Side-chain swaps in an antibody Fv against an Aestuariimicrobium HIT family protein

The target was a protein of the HIT (histidine triad) family from Aestuariimicrobium, and the sequence used may be a single domain of it. The binder was an antibody Fv, made of heavy-chain and light-chain variable domains. All structures and binding effects described here were computed, and none was measured.

Target sequence: MSMEGCIFCRIVKGDVPAREVFRDDTAVAFLDLSPKSPGHTLVVPTTHTENLTSEPAGLALMADAVTTVARTITDRLGASGVTAQINSGAAAGQEVFHLHVHLIPRYQPGQSPRGGPDEMLTQLLGS

Starting design: VH: QVQLVQSGAEVKKPGASVKVSCKASGYNFLESEMHWVRQAPGQGLEWMGRISPLFLITKYAPRLQDRVTMTRDTSTSTVYMELSSLRSEDTAVYYCASFEGWDLYWGQGTTVTVSS VL: DVVMTQSPLSLPVTLGQPASISCKSSQSLLDNDGFTNLNWFQQRPGQSPRRLIYQNDKRSPGVPDRFSGSGSGTDFTLKISRVEAEDVGVYYCLQSSDKYDLFGQGTRLEIK

Structure prediction before any mutation:
């Protein structure tokens, strides 16, 4: 299900452009606009749910997508690890109320990939 | 190429308000945050706040939060910064700045002079 | 509220010699996911500021390797291993957070 006022629902529908890394029936993943590291990616369920504790249980619906995107980050950007973070609820710092997992790449010193978001997208897509 | 073009210089009296515009081009305006930074004559940089045009989320410097408002017009790709209850110490050059990914772009600056 | 304090405020340096600028925060800048949100900016005379260092110790694209950032928690340092004439300007640390950002006072670097 989607909600008209939700910007992540609009990205899922394709109504708003995003630098998409992954898309299937369960989830869409796209680059964060204020990345904490090169390749910082958001994964959102295609069904609108507000946060981790809302129904339907959106994390369960997109668990395979989260794992796949984290592996893509490791393999194609050379990340040594990935921090997965969910801010559930305003008290935890959530500001967009459509569930999203932050996948934040971690690099060893000197191994961070070069370039901006277009270069990150190209590497993540494998072209 | 990314460009941030600001509105022209303003002269204001104490107690008035000023609204400075910043028009973005060369990238997707909705996919970046816009920051406002000012620099008074002979002084350092002061961060004023930021706006996410896509989400309409604003964050303001604690010193200014009672007097500053940031808005946007998506049809013109423009962000506005309004500072109210102006004082002489608000005399400064006001800059918009945007991160598109890791790259930082600055507007040309807008001089605001507050004098009686 | 966080307070950012730079020292020195004025730094005369001989060409080719190292320079070191300190920035201290009243609160730890380590966030929940283990990143230190401390940036260093350079403003050359008559120019817009540019970011030299992000996340404490990572150089922005195009920044020469003579610039390095280090530190942890509340104490941070920008080092220039060999000062060049083009390095004249004012240097600012900036903390970033989900609530607000804050510049230090600036350090004016000059060639003596």
């Amino acid at each position: 299900m989607s909600m008209e006022g939700c910007i992540f629902c609009r990205i899922v529908k394709g109504d708003v452009p995003a630098r998409e890394v992954f898309r299937d029936d369960t989830a869409v993943a796209f680059l964060d606009l204020s990345p904490k590291s090169p390749g910082h990616t958001l994964v959102v369920p295609t069904t609108h749910t507000e946060n981790l504790t809302s129904e339907p249980a959106g994390l369960a619906l997109m668990a395979d997508a989260v794992t796949t995107v984290a592996r893509t980050i490791t393999d194609r950007l050379g990340a040594s690890g990935v921090t997965a973070q969910i801010n559930s609820g305003a008290a935890a710092g959530q500001e967009v109320f459509h569930l999203h997992v932050h996948l934040i790449p971690r690099y060893q010193p000197g191994q961070s990939p070069r370039g901006g978001p277009d270069e990150m997208l190209t590497q993540l897509l494998g072209s | 190429q990314v460009q941030l073009v600001q509105s022209g210089a303003e002269v204001k009296k104490p107690g008035a308000s000023v609204k400075v515009s910043c028009k973005a081009s060369g990238y997707n305006f909705l996919e970046s945050e816009m920051h406002w930074v000012r620099q008074a004559p002979g002084q350092g940089l002061e961060w004023m706040g930021r706006i996410s045009p896509l989400f309409l989320i604003t964050k303001y410097a604690p010193r200014l939060q009672d007097r500053v408002t940031m808005t946007r017009d998506t049809s013109t790709s423009t962000v506005y910064m309004e500072l109210s209850s102006l004082r002489s110490e608000d005399t400064a050059v006001y800059y918009c700045a945007s991160f598109e990914g890791w790259d930082l772009y600055w507007g040309q600056g807008t001089t605001v002079t507050v004098s009686s | 509220d966080v307070v950012m304090t730079q020292s020195p405020l004025s730094l005369p340096v001989t060409l080719g010699q190292p320079a070191s600028i300190s920035c201290k925060s009243s609160q730890s800048l380590l966030d929940n996911d283990g990143f230190t949100n401390l940036n260093w900016f350079q403003q050359r005379p008559g120019q817009s500021p540019r970011r030299l260092i992000y996340q404490n110790d990572k150089r922005s694209p195009g920044v020469p390797d003579r610039f390095s950032g280090s530190g942890s928690g509340t104490d941070f340092t920008l080092k220039i291993s060999r000062v060049e004439a083009e390095d004249v300007g004012v240097y600012y640390c900036l903390q970033s957070s989900d609530k607000y950002d804050l510049f230090g006072q600036g350090t004016r670097l000059e060639i003596k």

Residues are numbered sequentially along each chain, with no antibody numbering scheme. The site on the target included a hydrophobic patch around Ile7, Phe8, Leu33 and Val96, with Glu95 at its edge. It also took in Arg19, Pro117, the loop from Ser34 to Pro38, and the strand residues Ile104 and Arg106.

In the starting model, heavy-chain Leu54 and Phe55 of CDR-H2 covered the hydrophobic patch. Heavy-chain Ile57 and Lys59 met target Glu95, and heavy-chain Glu100 paired with target Arg19. Light-chain Asp31, Asp33, Phe35 and Gln55 gathered around target Lys36. Each variant was built on, and compared with, the best design up to that point, called the parent sequence.

Variant 1. Light-chain Asp31 to Asn, in CDR-L1, came out behind in the prediction. The aspartate had formed a salt bridge with target Lys36, and with asparagine the complex could not be modelled reliably. Asparagine is nearly the same size but neutral, which suggested that the negative charge mattered beside this lysine. The swap was dropped.

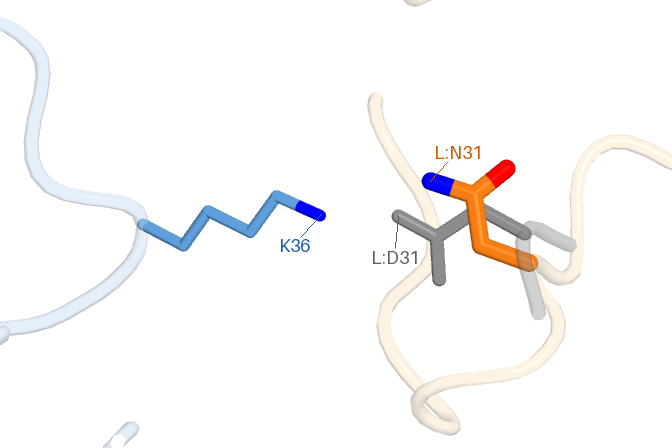
Light-chain Asp31 to Asn beside target Lys36, with the old side chain in gray, the new one in orange and target residues in blue. These views use one predicted model apiece and draw its polar contacts as dashes; the discussion ignores those that don't recur across predictions.

Variant 2. Heavy-chain Trp102 to Phe, in CDR-H3, left computed binding about level. The tryptophan had only grazed target Gly115, Gly116 and Pro117, whereas the smaller phenyl ring settled against Pro35, Ser37 and Pro38. Prolines offer good surfaces for an aromatic ring, but the new contacts brought no net gain, and the parent sequence stayed as it was.

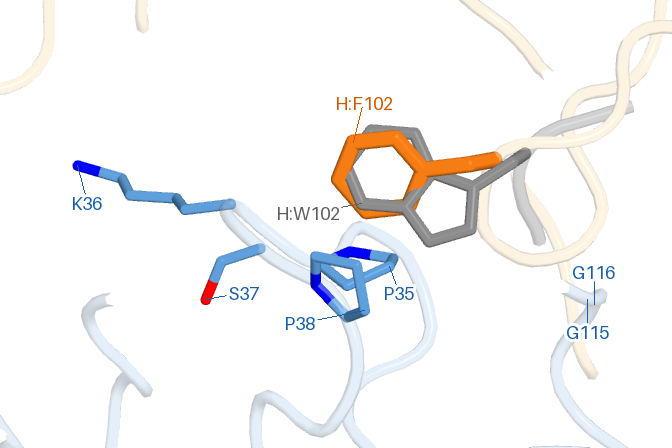
Heavy-chain Trp102 to Phe, with target Pro35 to Pro38, Gly115 and Gly116.

Variant 3. Heavy-chain Leu30 to Val, in CDR-H1, ranked about the same as the parent sequence. The leucine had brushed target Leu33, and the shorter valine made no lasting contact. So marginal a touch probably contributed little. Leucine was retained.

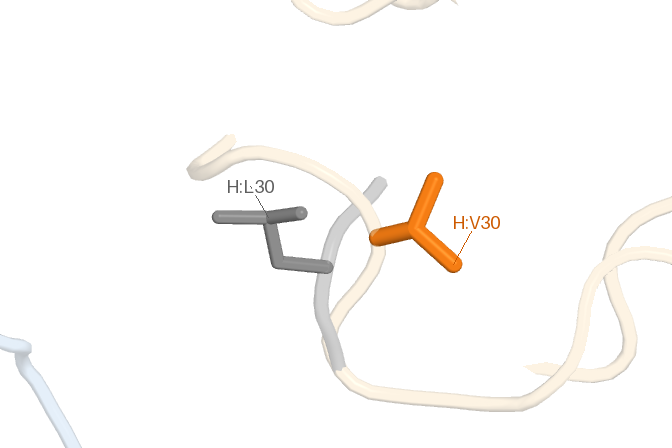
Heavy-chain Leu30 to Val, with no target residue near enough to be drawn.

Variant 4. Heavy-chain Ile57 to Leu, together with light-chain Phe35 to Tyr, was expected to hurt binding. The isoleucine had rested against target Glu95, and the phenylalanine had lain among target Lys36, Ser37, Ile104 and Arg106. The variant gave no trustworthy binding arrangement. An added hydroxyl might have crowded the ring's niche, or leucine's different branching might have fitted poorly, but the effects could not be separated. Neither swap was kept.

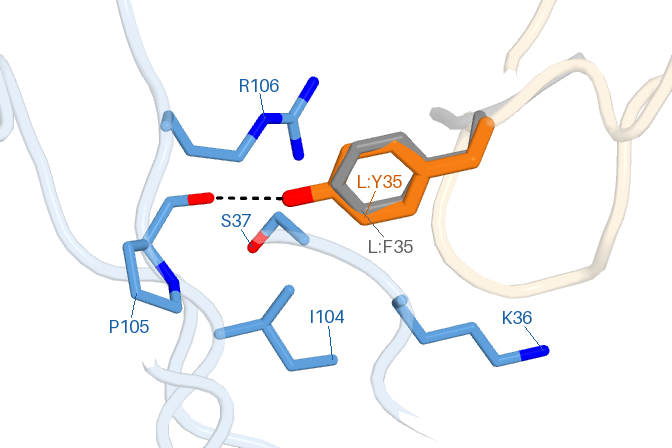
Light-chain Phe35 to Tyr, with target Lys36, Ser37, Ile104, Pro105 and Arg106.

Variant 5. With heavy-chain Glu100 to Tyr, in CDR-H3, computed binding went up. The glutamate's salt bridge with target Arg19 gave way to a faint contact between the tyrosine and the same arginine, so the contacts did not explain the gain. One possibility was that the salt bridge had done little to repay the cost of stripping water from the glutamate. This variant became the parent sequence.

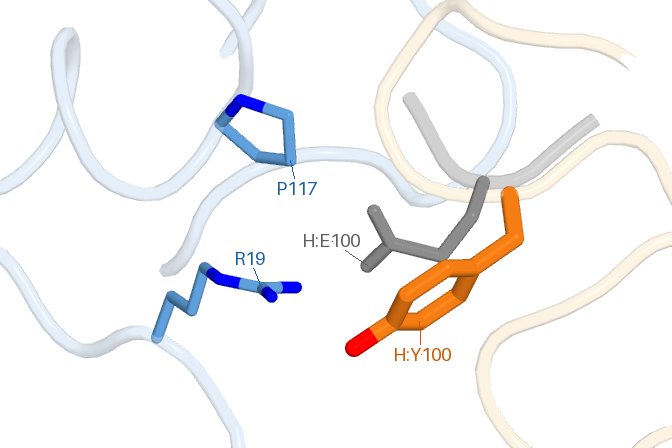
Heavy-chain Glu100 to Tyr, with target Arg19 and Pro117.

Variant 6. Heavy-chain Trp102 to Phe, now made alongside heavy-chain Tyr100, came out ahead in the prediction. In this parent sequence the tryptophan had lain against target Pro35, Ser37, Pro38 and Gly116. Phenylalanine gave up Gly116 and followed the loop from Pro35 through Lys36 to Pro38. Elsewhere, heavy-chain Phe99 met target Ser34, heavy-chain Tyr100 met target Pro117, and light-chain Gly34 gained a backbone hydrogen bond with target Arg106. The smaller ring may have let its neighbours seat more closely. Since the same swap had been neutral in variant 2, its value appeared to depend on the residue at heavy-chain position 100. It was carried forward.

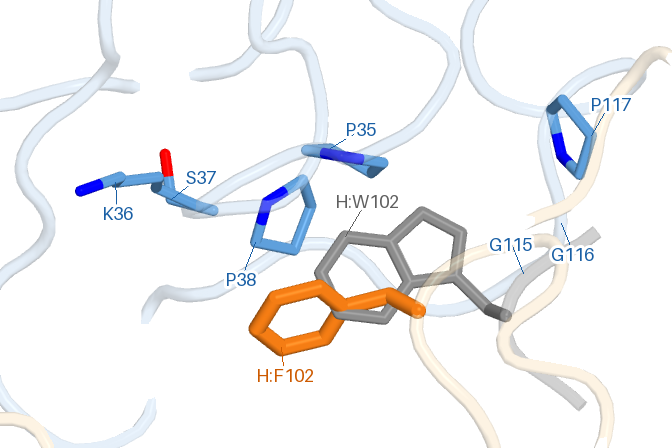
Heavy-chain Trp102 to Phe, with target Pro35 to Pro38 and Gly115 to Pro117.

Variant 7. Heavy-chain Leu54 to Val, in CDR-H2, ranked worse. The leucine had leaned on target Ile7, and the valine touched both Ile7 and Leu33, so the contacts gave no clear reason for the decline. A shorter side chain may have filled the space less well despite touching another residue. Leucine stayed.

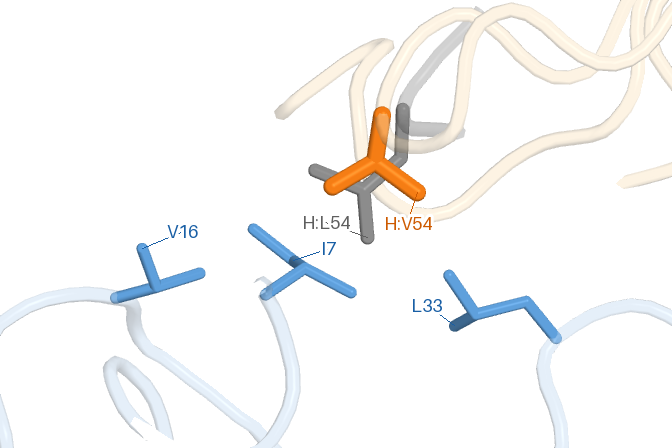
Heavy-chain Leu54 to Val, with target Ile7, Val16 and Leu33.

Variant 8. Three swaps made together, heavy-chain Phe55 to Tyr, light-chain Ser97 to Thr and light-chain Tyr100 to Phe, were expected to help binding. The heavy-chain ring held on to target Ile7 and Phe8 and exchanged Val96 for Leu33, preserving aromatic cover of the hydrophobic patch. The two light-chain positions, both in CDR-L3, had no regular contact with the target before or after. They could still have acted through loop shape, so no single swap could be credited. All three entered the parent sequence.

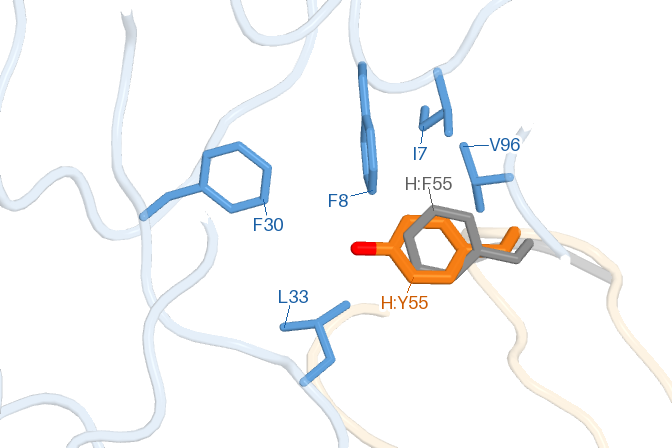
Heavy-chain Phe55 to Tyr, with target Ile7, Phe8, Phe30, Leu33 and Val96.

Variant 9. Pairing heavy-chain Phe99 to Met with heavy-chain Tyr100 to Leu made little difference to the prediction. The phenylalanine had contacted target Ser34 and Pro35, and the tyrosine had contacted Pro117. Neither replacement kept a hold on the target. Either those ring contacts were worth little or the two swaps offset each other. The parent sequence was unchanged.

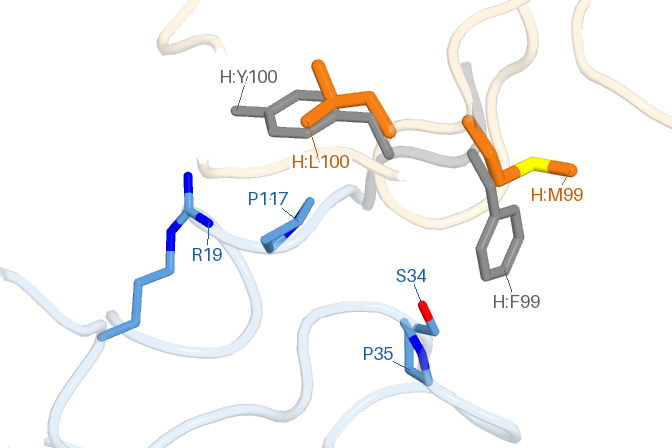
Heavy-chain Phe99 to Met and Tyr100 to Leu, with target Arg19, Ser34, Pro35 and Pro117.

Variant 10. Heavy-chain Phe99 to Lys ranked better. The ring's contacts with target Ser34 and Pro35 disappeared, and the lysine formed no stable ones of its own, leaving the gain unexplained at the interface. Read with variant 9, this suggested that the position did not need an aromatic ring, and that lysine might act indirectly through the conformation or charge of CDR-H3. The swap was adopted.

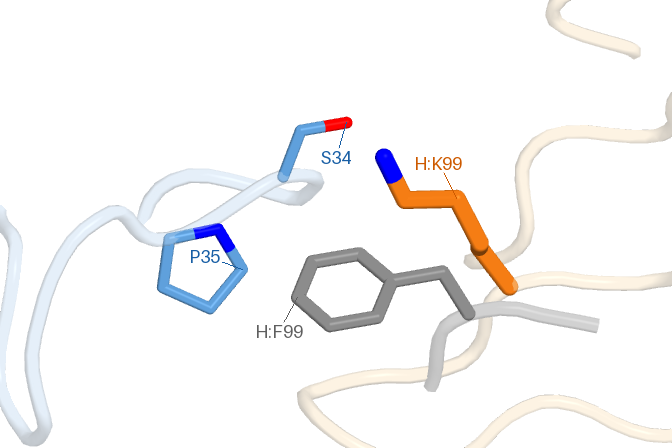
Heavy-chain Phe99 to Lys, with target Ser34 and Pro35.

Variant 11. Computed binding went down sharply when heavy-chain Glu31 to Asp, Glu33 to Ala and Phe102 to Ile were combined. At position 31, in CDR-H1, the shorter aspartate preserved a salt bridge with target Arg19 but lost the glutamate's contact with target Leu33. The alanine lost a light touch on target Ser34. The isoleucine kept none of the phenylalanine's contacts along target Pro35 to Pro38. Losing a flat ring from that loop was a plausible cause, though the other swaps may have shared the blame. All three were discarded.

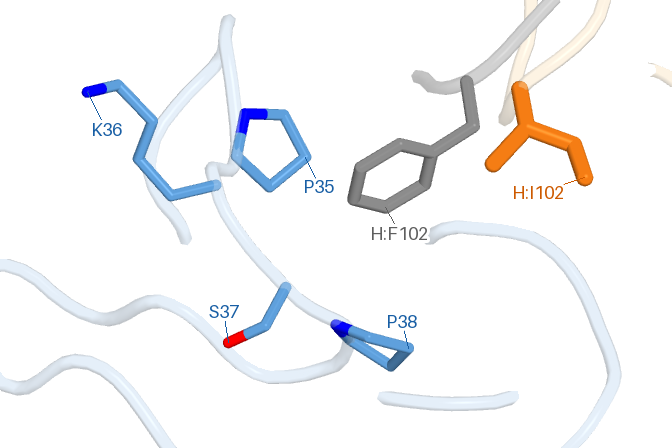
Heavy-chain Phe102 to Ile, with target Pro35, Lys36, Ser37 and Pro38.

Variant 12. Heavy-chain Pro53 to Val, with light-chain Lys99 to Ser, came out ahead in the prediction. Neither position engaged the target consistently in either design, so direct contacts offered no explanation. Replacing proline may have relaxed the CDR-H2 backbone next to heavy-chain Leu54 and Tyr55, while the serine removed a positive charge from CDR-L3. Their separate effects were unknown, and both were carried forward.

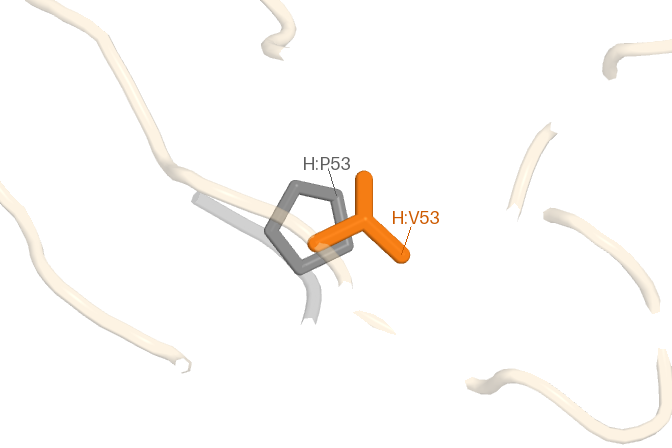
Heavy-chain Pro53 to Val, with no target residue within drawing distance.

Variant 13. Heavy-chain Leu54 to Asn, with heavy-chain Tyr55 to Lys, ranked far worse. The leucine had sat against target Val16 and Leu33, and the tyrosine against Ile7, Phe8 and Leu33. Both polar replacements came away from the target, and the Fv shifted. Heavy-chain Glu31 lost its contact with target Leu33, and heavy-chain Ile57 and Lys59 parted from target Glu95. In the new position, heavy-chain Asn28 hydrogen-bonded to target Asp118, and heavy-chain Tyr100 reached target Gly116 and hydrogen-bonded to Glu119, without making up the loss. The hydrophobic pair therefore seemed to anchor this side of the interface. The variant was set aside.

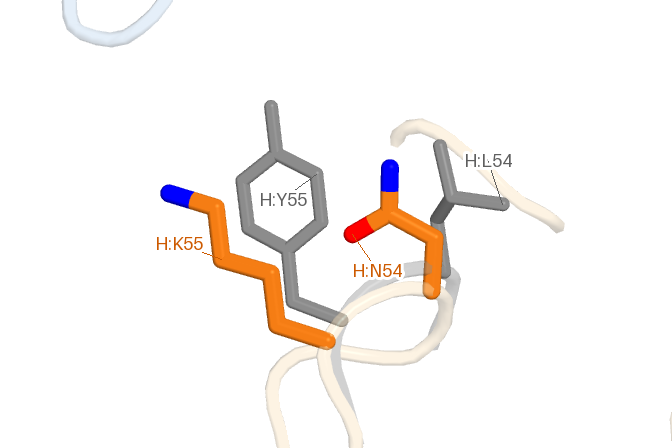
Heavy-chain Tyr55 to Lys and Leu54 to Asn, with the old binder laid onto the new pose and no target residue close enough to be drawn.

Variant 14. Heavy-chain Tyr55 to Val was expected to hurt binding. Where the tyrosine had spanned target Ile7, Phe8 and Leu33, valine reached only Ile7. Hydrophobic character alone was apparently not enough, and the patch seemed to call for the breadth of a ring. Tyrosine was retained.

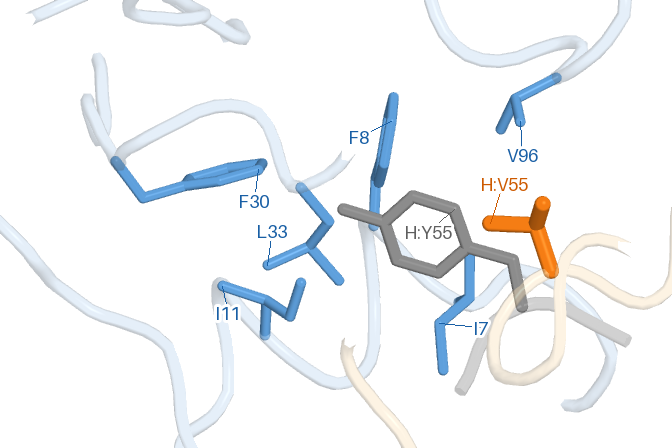
Heavy-chain Tyr55 to Val, with target Ile7, Phe8, Ile11, Phe30, Leu33 and Val96.

Variant 15. Heavy-chain Tyr55 to Arg, with heavy-chain Ile57 to Phe, fell behind in the prediction. The arginine only skimmed target Phe8 and lost Ile7 and Leu33. The phenylalanine maintained the contact with target Glu95 and added Val96. A charged group on the hydrophobic patch was the likelier problem, in line with variant 13, although Phe57 was never tested alone. Neither swap was kept.

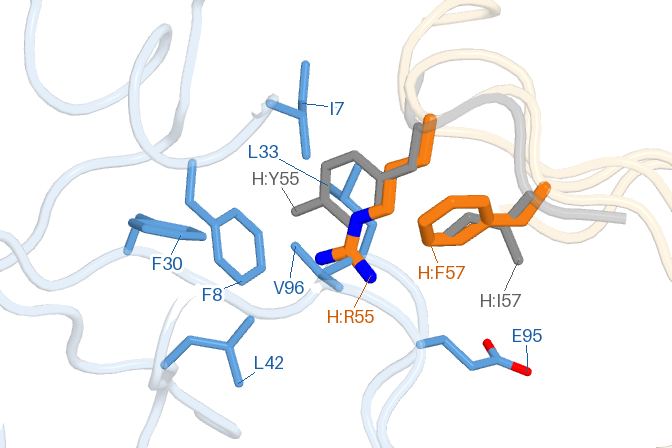
Heavy-chain Tyr55 to Arg and Ile57 to Phe, with target Ile7, Phe8, Phe30, Leu33, Leu42, Glu95 and Val96.

The best design overall was variant 12, which ranked far better than the start in predicted binding and had a confidently modelled interface. Its heavy chain carried Pro53 to Val, Phe55 to Tyr, Phe99 to Lys, Glu100 to Tyr and Trp102 to Phe. Its light chain carried Ser97 to Thr, Lys99 to Ser and Tyr100 to Phe.

Final design: VH: QVQLVQSGAEVKKPGASVKVSCKASGYNFLESEMHWVRQAPGQGLEWMGRISVLYLITKYAPRLQDRVTMTRDTSTSTVYMELSSLRSEDTAVYYCASKYGFDLYWGQGTTVTVSS VL: DVVMTQSPLSLPVTLGQPASISCKSSQSLLDNDGFTNLNWFQQRPGQSPRRLIYQNDKRSPGVPDRFSGSGSGTDFTLKISRVEAEDVGVYYCLQSTDSFDLFGQGTRLEIK

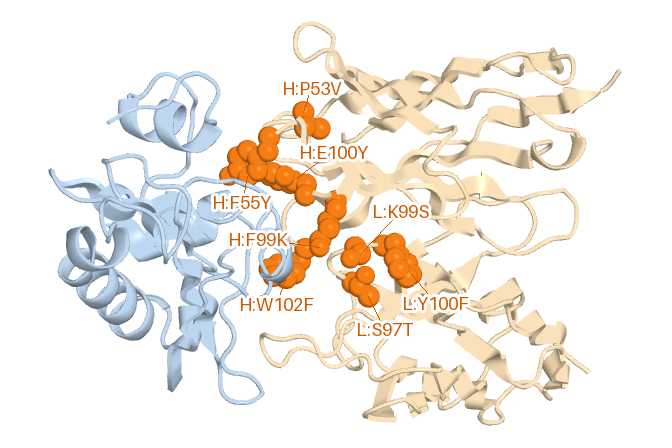
The whole final complex, with the target in pale blue, the binder in pale orange and the side chains that differ from the start as orange spheres.

Against this target, the predictions favored hydrophobic cover of Ile7, Phe8, Val16 and Leu33, supplied by a leucine at heavy-chain position 54 and an aromatic ring at 55. Beside them, heavy-chain Ile57 and Lys59 held target Glu95. In CDR-H3, the preferred combination was heavy-chain Phe102 along target Pro35 to Pro38, with heavy-chain Tyr100 resting on target Pro117 and, in the final model, hydrogen-bonding to Arg19. Heavy-chain Glu31 provided the salt bridge to that arginine. Lysine was preferred to phenylalanine at heavy-chain position 99, despite making no lasting contact.

Around target Lys36, the predictions favored negative charge. Light-chain Asp31 and Asp33 formed salt bridges with it, although only Asp31 was tested. Light-chain Gln55 hydrogen-bonded to its backbone, and light-chain Phe35 lay against it and target Ile104 and Arg106.

The changes to avoid, by these predictions, were neutralizing light-chain Asp31 and putting small or polar side chains at heavy-chain positions 54 and 55. Isoleucine at heavy-chain 102, leucine at heavy-chain 57 and tyrosine at light-chain 35 were also suspect, though each was tried only alongside other swaps.